Side-chain changes in an antibody Fv modelled against a DUF4936 domain-containing protein

An aspartate flanked by glycines, in a short loop between helices, is the most distinctive residue of the site considered here. The target is a DUF4936 domain-containing protein from Aquaspirillaceae, possibly a single domain of it, and the binder is an antibody Fv. All structures and all statements about binding come from computation rather than measurement.

Target sequence: MLSLYVYYRVSPEQHAQRLAQWQALNRALAGRGAPTGQRQQRRDDASTWMEVYPDVPAGFEAAYRQALAAVDGDGQWQACRHEEWFVAGKEGD

Starting Fv: VH: QVQLVQSGAEVKKPGASVKVSCKAFGYTETVGFMHWVRQAPGQGLEWVGWIMLDAGLTNYAQKFQGRVTMTRDTSISTAYMELSRLRSDDTAVYYCARGGKGEGFKDIWGQGTMVTVSS VL: DIQMTQSPSSVSASVGDRVTIACRASESVSKSLNWYQQRPGKAPQLLIYAASKLQSGVPSRFSGSGSGTDFTLTINSLQPEDFATYYCQQGYGNYRTFGGGTKLEIK

Predicted structure:
């Protein structure tokens, strides 16, 4: 089971536009039968956003890539996103 | 096949306004940006602004702030750019452009609308 | 405002040549840099997005590199259809800025 964590900077002047893009991304994911995520902000820095997609099903990455491309339009949002893919940690097998 | 079709050429006097339309045909996402880009004869590309198609939020280049208005009507898949208080240096081809659906990232451009401003 | 400076403003080259076009931003744009091709009488077309990612259908002889302020478009083994004008465009933040363009002409 994979989880995706995405973080990036959002200036105060971008907050409304990025929030609308985030909401559009979730609609595009849902339209492709994919789970939607959570949006978080760093506790002491509201200009750093985190998107969290825990325990995503098989095929999620392809749906995510297509949804993000559609919402982005010109590649600018994709260019600023830091994506980290995680698997469940092992606890002494 | 996704297409953007723009309204026809316009000839205007200084001080007038022009409203250019950009209609989408075929399957398109209801989200993303519509950009407007212009090009004066023999010159380079100049970004005018964008509109978010689902939210209606806009952002304009500084030089057009206060003279340009971008709107859309999602019921007919059409975006609009209106430029007011026209002057001769607004003479240009005006393009609409957006990202399309499909494998990988793909842009789609309208055919361009020539706006001529002359006294 | 982020200013974009392209160089050279024009270049003459032959079919089969390798051509490099530079683009410099006045402040960091990270990887938020696109390259467009415009053939005479046509709308622009995106070649490269996110500094180095080829748009669907773009031949592999095109490549982009760079991050921050300095970016390069490279065309390997020029073809007749590559004679056009090329624009960089930054998309960092809410605004977009095109470079002045580079006209690529047949020698």
């Amino acid at each position: 089971m994979l989880s995706l964590y995405v973080y990036y900077r959002v200036s105060p002047e971008q907050h409304a536009q990025r929030l609308a893009q985030w909401q559009a991304l979730n609609r595009a994911l849902a339209g492709r039968g994919a789970p939607t995520g959570q949006r978080q902000q760093r506790r002491d820095d509201a200009s750093t956003w985190m998107e969290v997609y825990p325990d995503v099903p098989a095929g999620f990455e392809a749906a995510y890539r297509q949804a993000l491309a559609a919402v982005d339009g010109d590649g600018q949002w994709q260019a600023c996103r830091h994506e980290e893919w995680f698997v469940a940690g092992k606890e002494g097998d | 096949q996704v297409q953007l079709v723009q309204s026809g050429a316009e000839v205007k006097k200084p001080g007038a306004s022009v409203k250019v339309s950009c209609k989408a045909f075929g399957y398109t996402e209801t989200v993303g940006f519509m950009h407007w880009v212009r090009q004066a004869p023999g010159q380079g590309l100049e970004w005018v602004g964008w509109i978010m198609l689902d939210a209606g939020l806009t952002n304009y280049a500084q030089k057009f702030q206060g003279r340009v208005t971008m709107t859309r009507d999602t019921s007919i898949s059409t975006a609009y750019m209106e430029l007011s208080r026209l002057r001769s240096d607004d003479t240009a081809v005006y393009y609409c452009a957006r990202g399309g659906k499909g494998e990988g990232f793909k842009d789609i451009w309208g055919q361009g609308t020539m706006v001529t401003v002359s006294s | 405002d982020i200013q974009m400076t392209q160089s050279p403003s024009s270049v003459s080259a032959s079919v089969g040549d390798r051509v490099t076009i530079a683009c410099r931003a006045s402040e960091s744009v990270s990887k938020s840099l696109n390259w467009y091709q415009q053939r005479p009488g046509k709308a622009p077309q995106l070649l490269i997005y996110a500094a180095s990612k080829l748009q669907s259908g773009v031949p592999s002889r095109f490549s982009g590199s760079g991050s921050g302020t300095d970016f390069t478009l490279t065309i390997n083994s020029l073809q007749p259809e590559d004679f056009a004008t090329y624009y960089c465009q930054q998309g960092y933040g809410n605004y977009r800025t095109f470079g002045g363009g580079t006209k690529l002409e047949i020698k």

Binder residues carry the prefix H: for the heavy chain or L: for the light chain, and target residues have no prefix. Numbering runs sequentially along each chain and follows no antibody scheme. Each variant is made from, and compared with, the template, meaning the best design up to that point. The first template is the starting Fv, which cannot be placed on the target with confidence.

With L:S32D + L:N94S, predicted binding goes down. The first change puts a negative charge in CDR-L1, and the second replaces an amide in CDR-L3 with a smaller hydroxyl side chain. Neither the template nor the variant has a reliable pose, so contacts cannot explain the decline, and it cannot be assigned to either change.

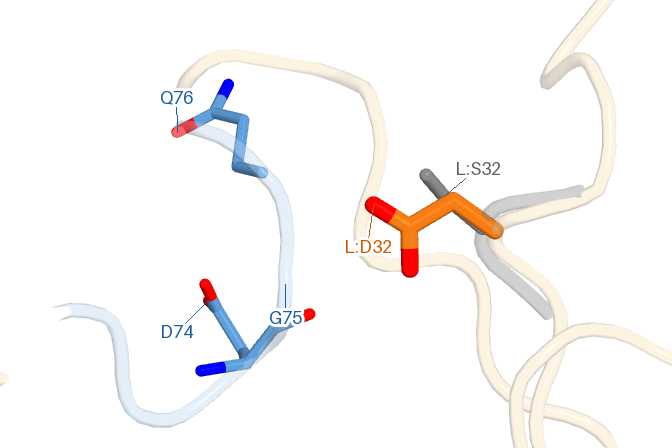
L:S32D near Asp74, Gly75 and Gln76, with the previous binder laid onto the new pose, the old side chain in gray, the new one in orange and target residues in blue. Dashes in these pictures mark polar contacts in a single prediction; the text counts only contacts that most of the models share.

The prediction for L:G91A is impaired binding to the target. This change adds a methyl group in CDR-L3, and the placement of the Fv remains uncertain. Glycine fits tight spaces and backbone conformations that alanine does not, and either property might matter here.

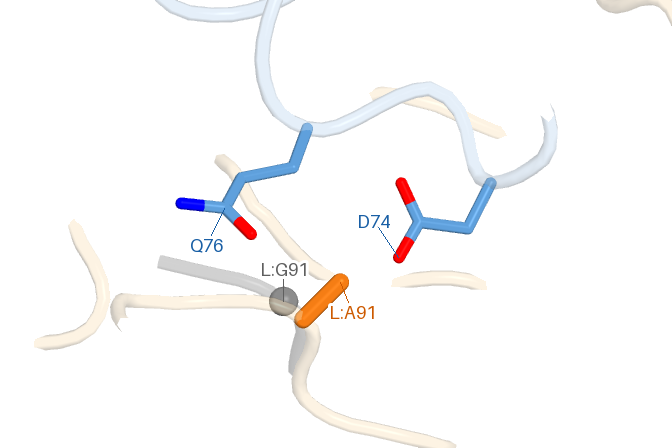
L:G91A with target residues Asp74 and Gln76.

If H:R98L + L:Y49V is engineered into the template, the target is expected to find it a looser partner. A charged residue at the base of CDR-H3 and an aromatic residue in the light-chain framework both become aliphatic. With no trustworthy complex before or after, the cause is unresolved, and the starting Fv remains the template.

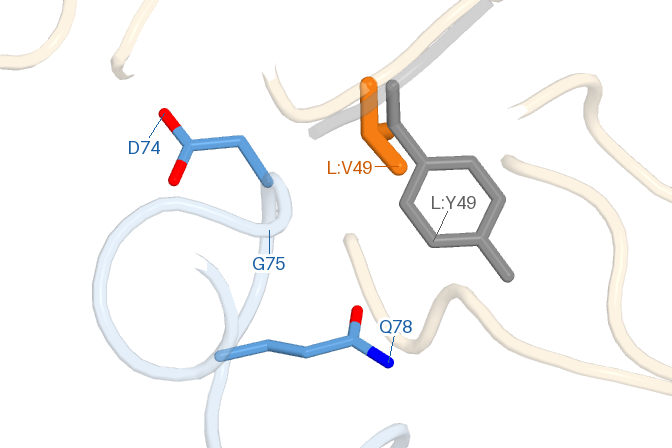
L:Y49V with target residues Asp74, Gly75 and Gln78.

L:S32N seems to enhance predicted affinity. The Fv now adopts a well-defined pose, in which L:Asn32 of CDR-L1 hydrogen-bonds to the backbone and side chain of Gln76 in the target loop. Asparagine reaches farther than serine and can both donate and accept hydrogen bonds, which plausibly suits this glutamine. The aspartate tried earlier has a similar shape but no side-chain donor, although its companion change clouds the comparison. L:S32N is carried forward.

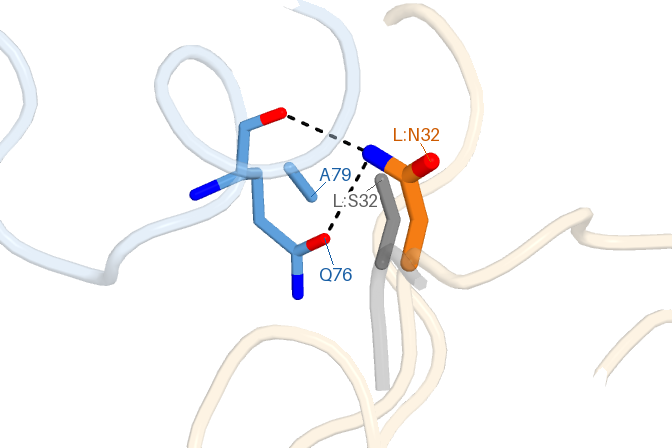
L:S32N with target residues Gln76 and Ala79.

What happens to modelled binding with L:N32M is that it falls. Methionine cannot reproduce the hydrogen bonds between L:Asn32 and Gln76, and the pose becomes uncertain again. This suggests that the position depends on the polar amide, and that extra reach alone is not enough.

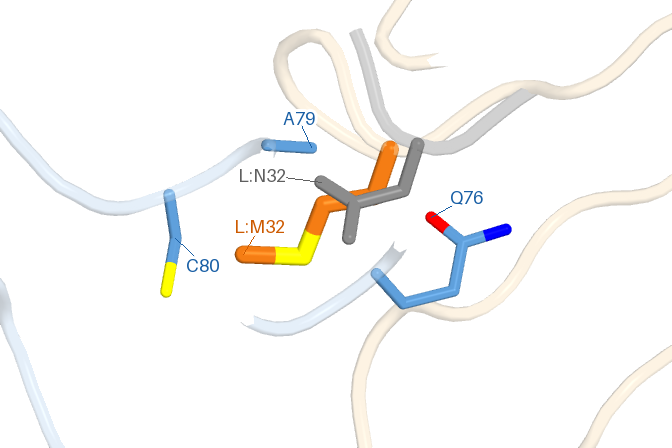
L:N32M with target residues Gln76, Ala79 and Cys80.

The computed result for L:G91S is impaired binding. In the template, L:Gly91 only grazes Gln76, and with serine there the Fv has no dependable placement. Since alanine also fares worse than glycine, a reasonable inference is that this part of CDR-L3 accommodates even a small side chain poorly, whether polar or not.

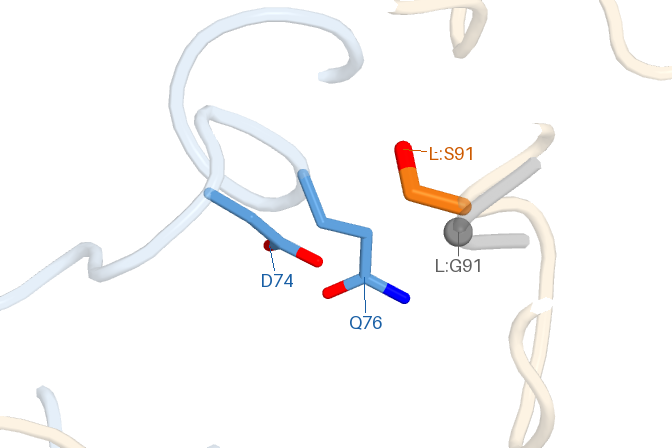
L:G91S with target residues Asp74 and Gln76.

An Fv carrying H:G32H + L:N34V is predicted to be a far looser partner for the target. Beforehand, H:Gly32 of CDR-H1 lies in marginal contact with Ala70 and Val71, while L:Asn34 of CDR-L1 hydrogen-bonds to the backbone of Asp74. Afterwards, no reliable complex emerges. A valine side chain cannot make that bond, and histidine may crowd the target helix, but the two effects cannot be separated.

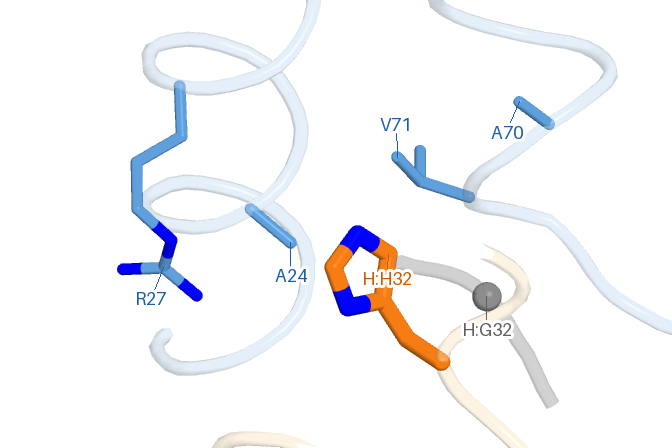
H:G32H with target residues Ala24, Arg27, Ala70 and Val71.

H:G32N seems to leave predicted affinity about intact. The asparagine rests against Val71, which glycine only brushes, but neighbouring H:Val31 loses its packing on Ala70. One contact appears to be traded for another, and the template keeps its glycine.

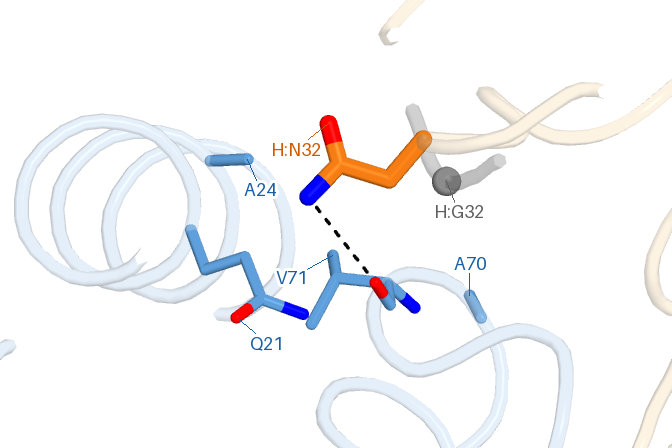
H:G32N with target residues Gln21, Ala24, Ala70 and Val71.

With H:M52L + H:G100L, computed binding drops sharply. In the template, H:Met52 of CDR-H2 lies against the helical residues Ala20 and Gln21, whereas H:Gly100 of CDR-H3 has no persistent contact with the target. The variant cannot be positioned with confidence. Branched leucine may fit the helix less well than flexible methionine, or CDR-H3 may need its glycine, or both.

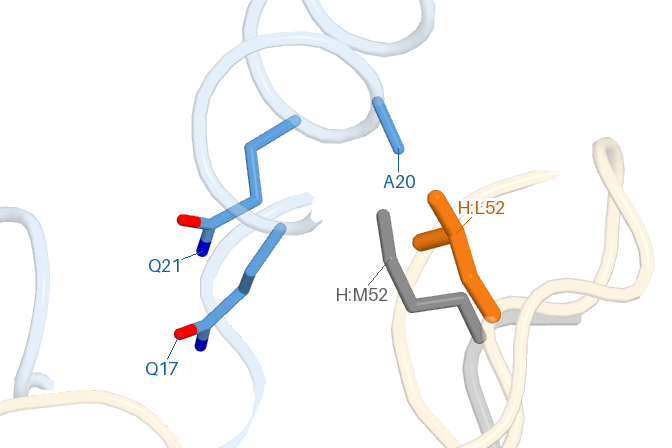
H:M52L with target residues Gln17, Ala20 and Gln21.

The prediction for H:F33Q is greatly improved binding. H:Phe33 of CDR-H1 packs against Gln17 and Gln21, whereas the glutamine makes only light contact with Gln21, Val71, Asp72 and Asp74. Elsewhere, L:Asn94 gains packing on Gln17. These modest contacts do not fully explain so large a gain. A flexible polar side chain may suit the nearby aspartates better than an aromatic ring, and removing the ring may let Gln17 settle against CDR-L3. H:F33Q joins L:S32N in the template.

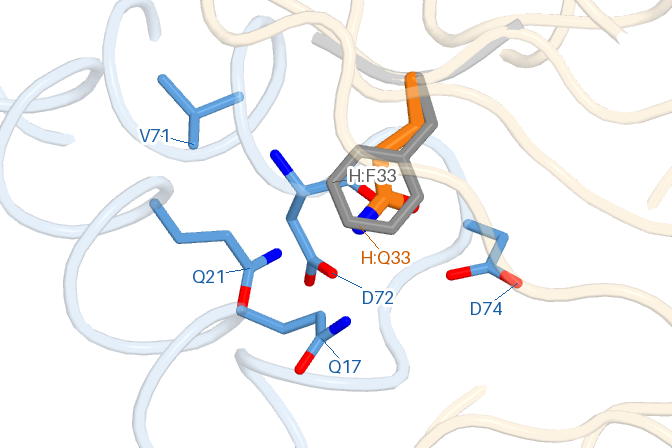
H:F33Q with target residues Gln17, Gln21, Val71, Asp72 and Asp74.

If H:K101Y is built into this template, the target is expected to find it an essentially unchanged partner. The CDR-H3 lysine makes no lasting contact, while the tyrosine lies across Ala69, Asp72, Gly73, Asp74, Gly75 and Gln78 and hydrogen-bonds to Asp72. However, L:Tyr49 no longer packs against Gly75. That loss, or the removal of a positive charge near an acidic stretch, may offset the new contacts. The change is not retained.

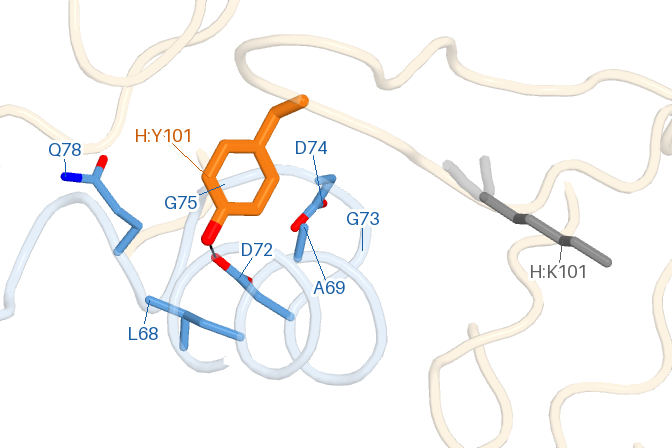
H:K101Y with target residues including Ala69, Asp72, Asp74, Gly75 and Gln78, the previous binder being laid onto the new pose.

H:G100V seems to diminish modelled affinity. Neither glycine nor valine engages the target consistently, and adjacent H:Gly99 even gains a backbone-to-backbone hydrogen bond with Gly73, so the contacts do not account for the result. A β-branched residue may strain a CDR-H3 conformation that glycine adopts easily, and a need for glycine would also fit the earlier variant with leucine here.

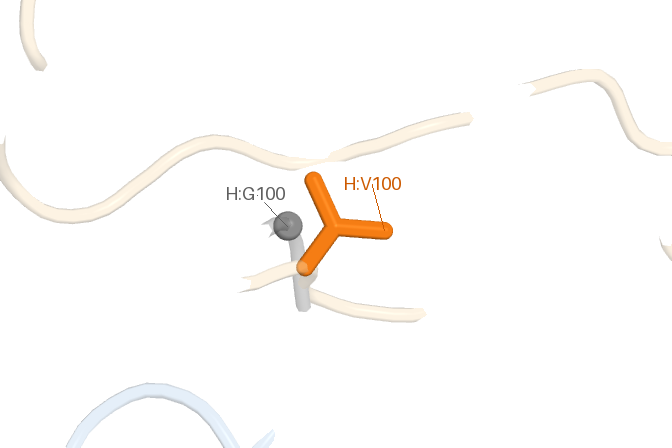
H:G100V, with no target residue near enough to be drawn.

What happens to predicted binding with H:D54N + H:L57N is that it falls steeply. Both positions are in CDR-H2. H:Asp54 forms a salt bridge with Arg27, and its neutral replacement instead rests on Ala24. H:Leu57 packs against Ala16, whereas asparagine there only skims Ala16, Gln17 and Ala20. H:Met52 also loses its packing on Gln17. The loop thus gives up both charge pairing and nonpolar contact along one helix, and either loss could dominate.

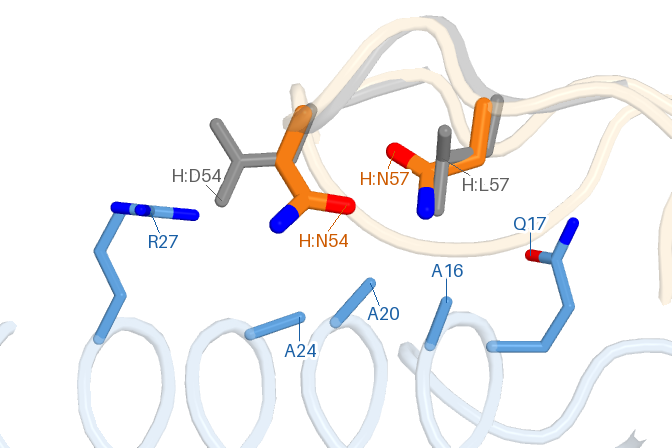
H:D54N + H:L57N with target residues Ala16, Gln17, Ala20, Ala24 and Arg27.

The computed result for H:Q33K + H:D107L is improved binding. In place of the glancing contacts of glutamine, H:Lys33 hydrogen-bonds to the backbone of Asp72. In CDR-H3, H:Leu107 packs against Asp74, where the former aspartate has no stable contact. H:Val31 gains packing on Ala28, as does H:Phe105 on Asp72 and Gln78, while H:Met52 loses its contact with Gln17. Both changes make the binder more positive near Asp72 and Asp74, so better charge complementarity is a plausible reason, though neither can be credited alone. Both are carried forward.

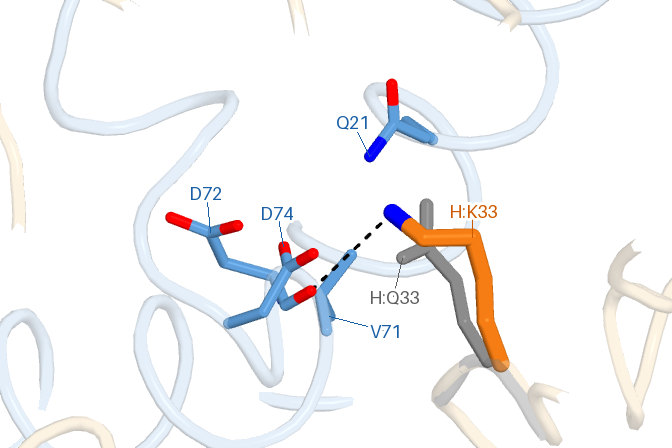
H:Q33K with target residues Gln21, Val71, Asp72 and Asp74.

With H:G32Y engineered in, the Fv is predicted to be a much looser partner. Glycine lightly touches Ala70 and Val71, but tyrosine, for all its size, only grazes Ala70, and H:Val31 stops packing on that residue. Asparagine at this position causes the same loss but makes up for it, apparently, through Val71. The ring may be too bulky to do likewise.

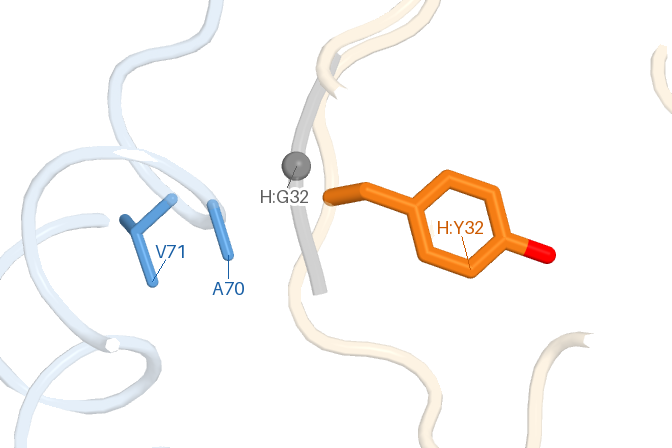
H:G32Y with target residues Ala70 and Val71.

L:Q90L seems to diminish predicted affinity severely. L:Gln90 of CDR-L3 has only slight contact with Gln76, yet with leucine the complex is no longer well defined. So slight a contact does not explain the size of the effect. Glutamine here often supports the CDR-L3 conformation through internal hydrogen bonds, so the damage may be indirect.

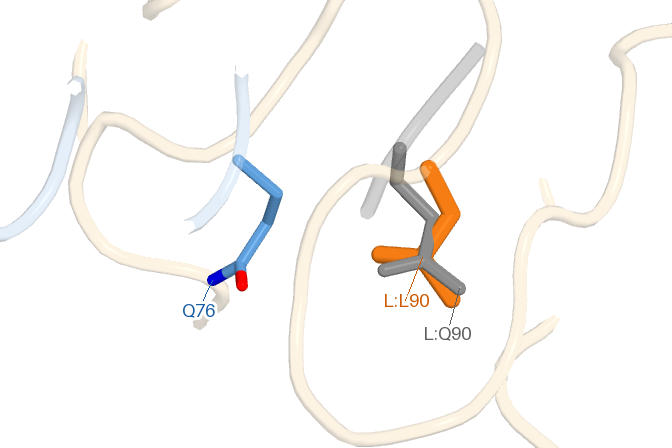
L:Q90L with target residue Gln76.

The best design overall is the template produced by H:Q33K + H:D107L. It differs from the starting Fv by H:F33K + H:D107L + L:S32N, is predicted to bind far better, and has a confidently modelled interface.

Final Fv: VH: QVQLVQSGAEVKKPGASVKVSCKAFGYTETVGKMHWVRQAPGQGLEWVGWIMLDAGLTNYAQKFQGRVTMTRDTSISTAYMELSRLRSDDTAVYYCARGGKGEGFKLIWGQGTMVTVSS VL: DIQMTQSPSSVSASVGDRVTIACRASESVSKNLNWYQQRPGKAPQLLIYAASKLQSGVPSRFSGSGSGTDFTLTINSLQPEDFATYYCQQGYGNYRTFGGGTKLEIK

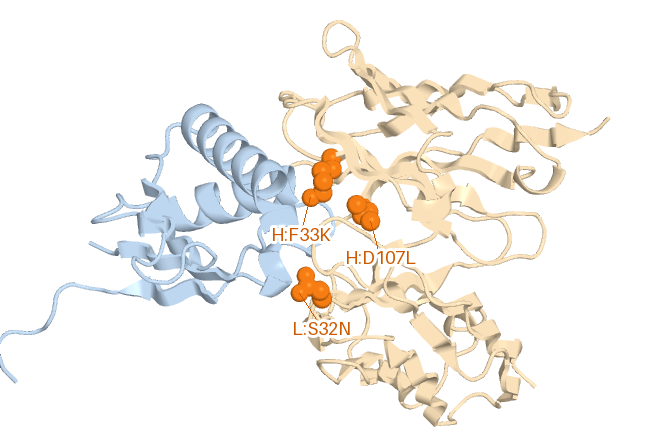
The whole final complex, with the target in pale blue, the binder in pale orange and the side chains that differ from the start as orange spheres.

The predictions favour a binder that surrounds the Asp74 loop with hydrogen-bond donors, positive charge and some nonpolar packing. In the light chain, the amides of L:Asn32 and L:Asn34 bond to Gln76 and the Asp74 backbone, respectively. L:Arg96 forms a salt bridge with Asp74 and lies against Gln76, and L:Ala50 meets Ala79. In the heavy chain, H:Lys33 reaches the Asp72 backbone, H:Leu107 contacts Asp74, and the ring of H:Phe105 covers Ala69, Asp72 through Gly75, and Gln78.

Along the helical surface from Glu13 to Arg32, the favoured design offers acidic side chains to the arginines, pairing H:Asp54 with Arg27 and H:Glu29 with Arg32. Nonpolar residues supply most of the packing: H:Val31 on Ala24 and Ala28 and across to Ala70 and Val71, H:Trp50 on Gln17, and H:Met52 on Ala20 and Gln21. L:Asn94 bonds to the Glu13 backbone and rests on Gln14 and Gln17. Apart from L:32 and H:33, none of these interface positions is varied alone, so their roles are inferred mainly from the modelled complex.

The predictions disfavour phenylalanine at H:33, tyrosine at H:32, serine or methionine at L:32, leucine at L:90, and the tested replacements of L:Gly91 and H:Gly100. They also argue against giving up the acid at H:54 and the leucine at H:57 together. Added contact area, as with tyrosine at H:101, need not raise predicted affinity. What fares best is chemistry matched to the acidic loop, in binder loops that keep their glycines.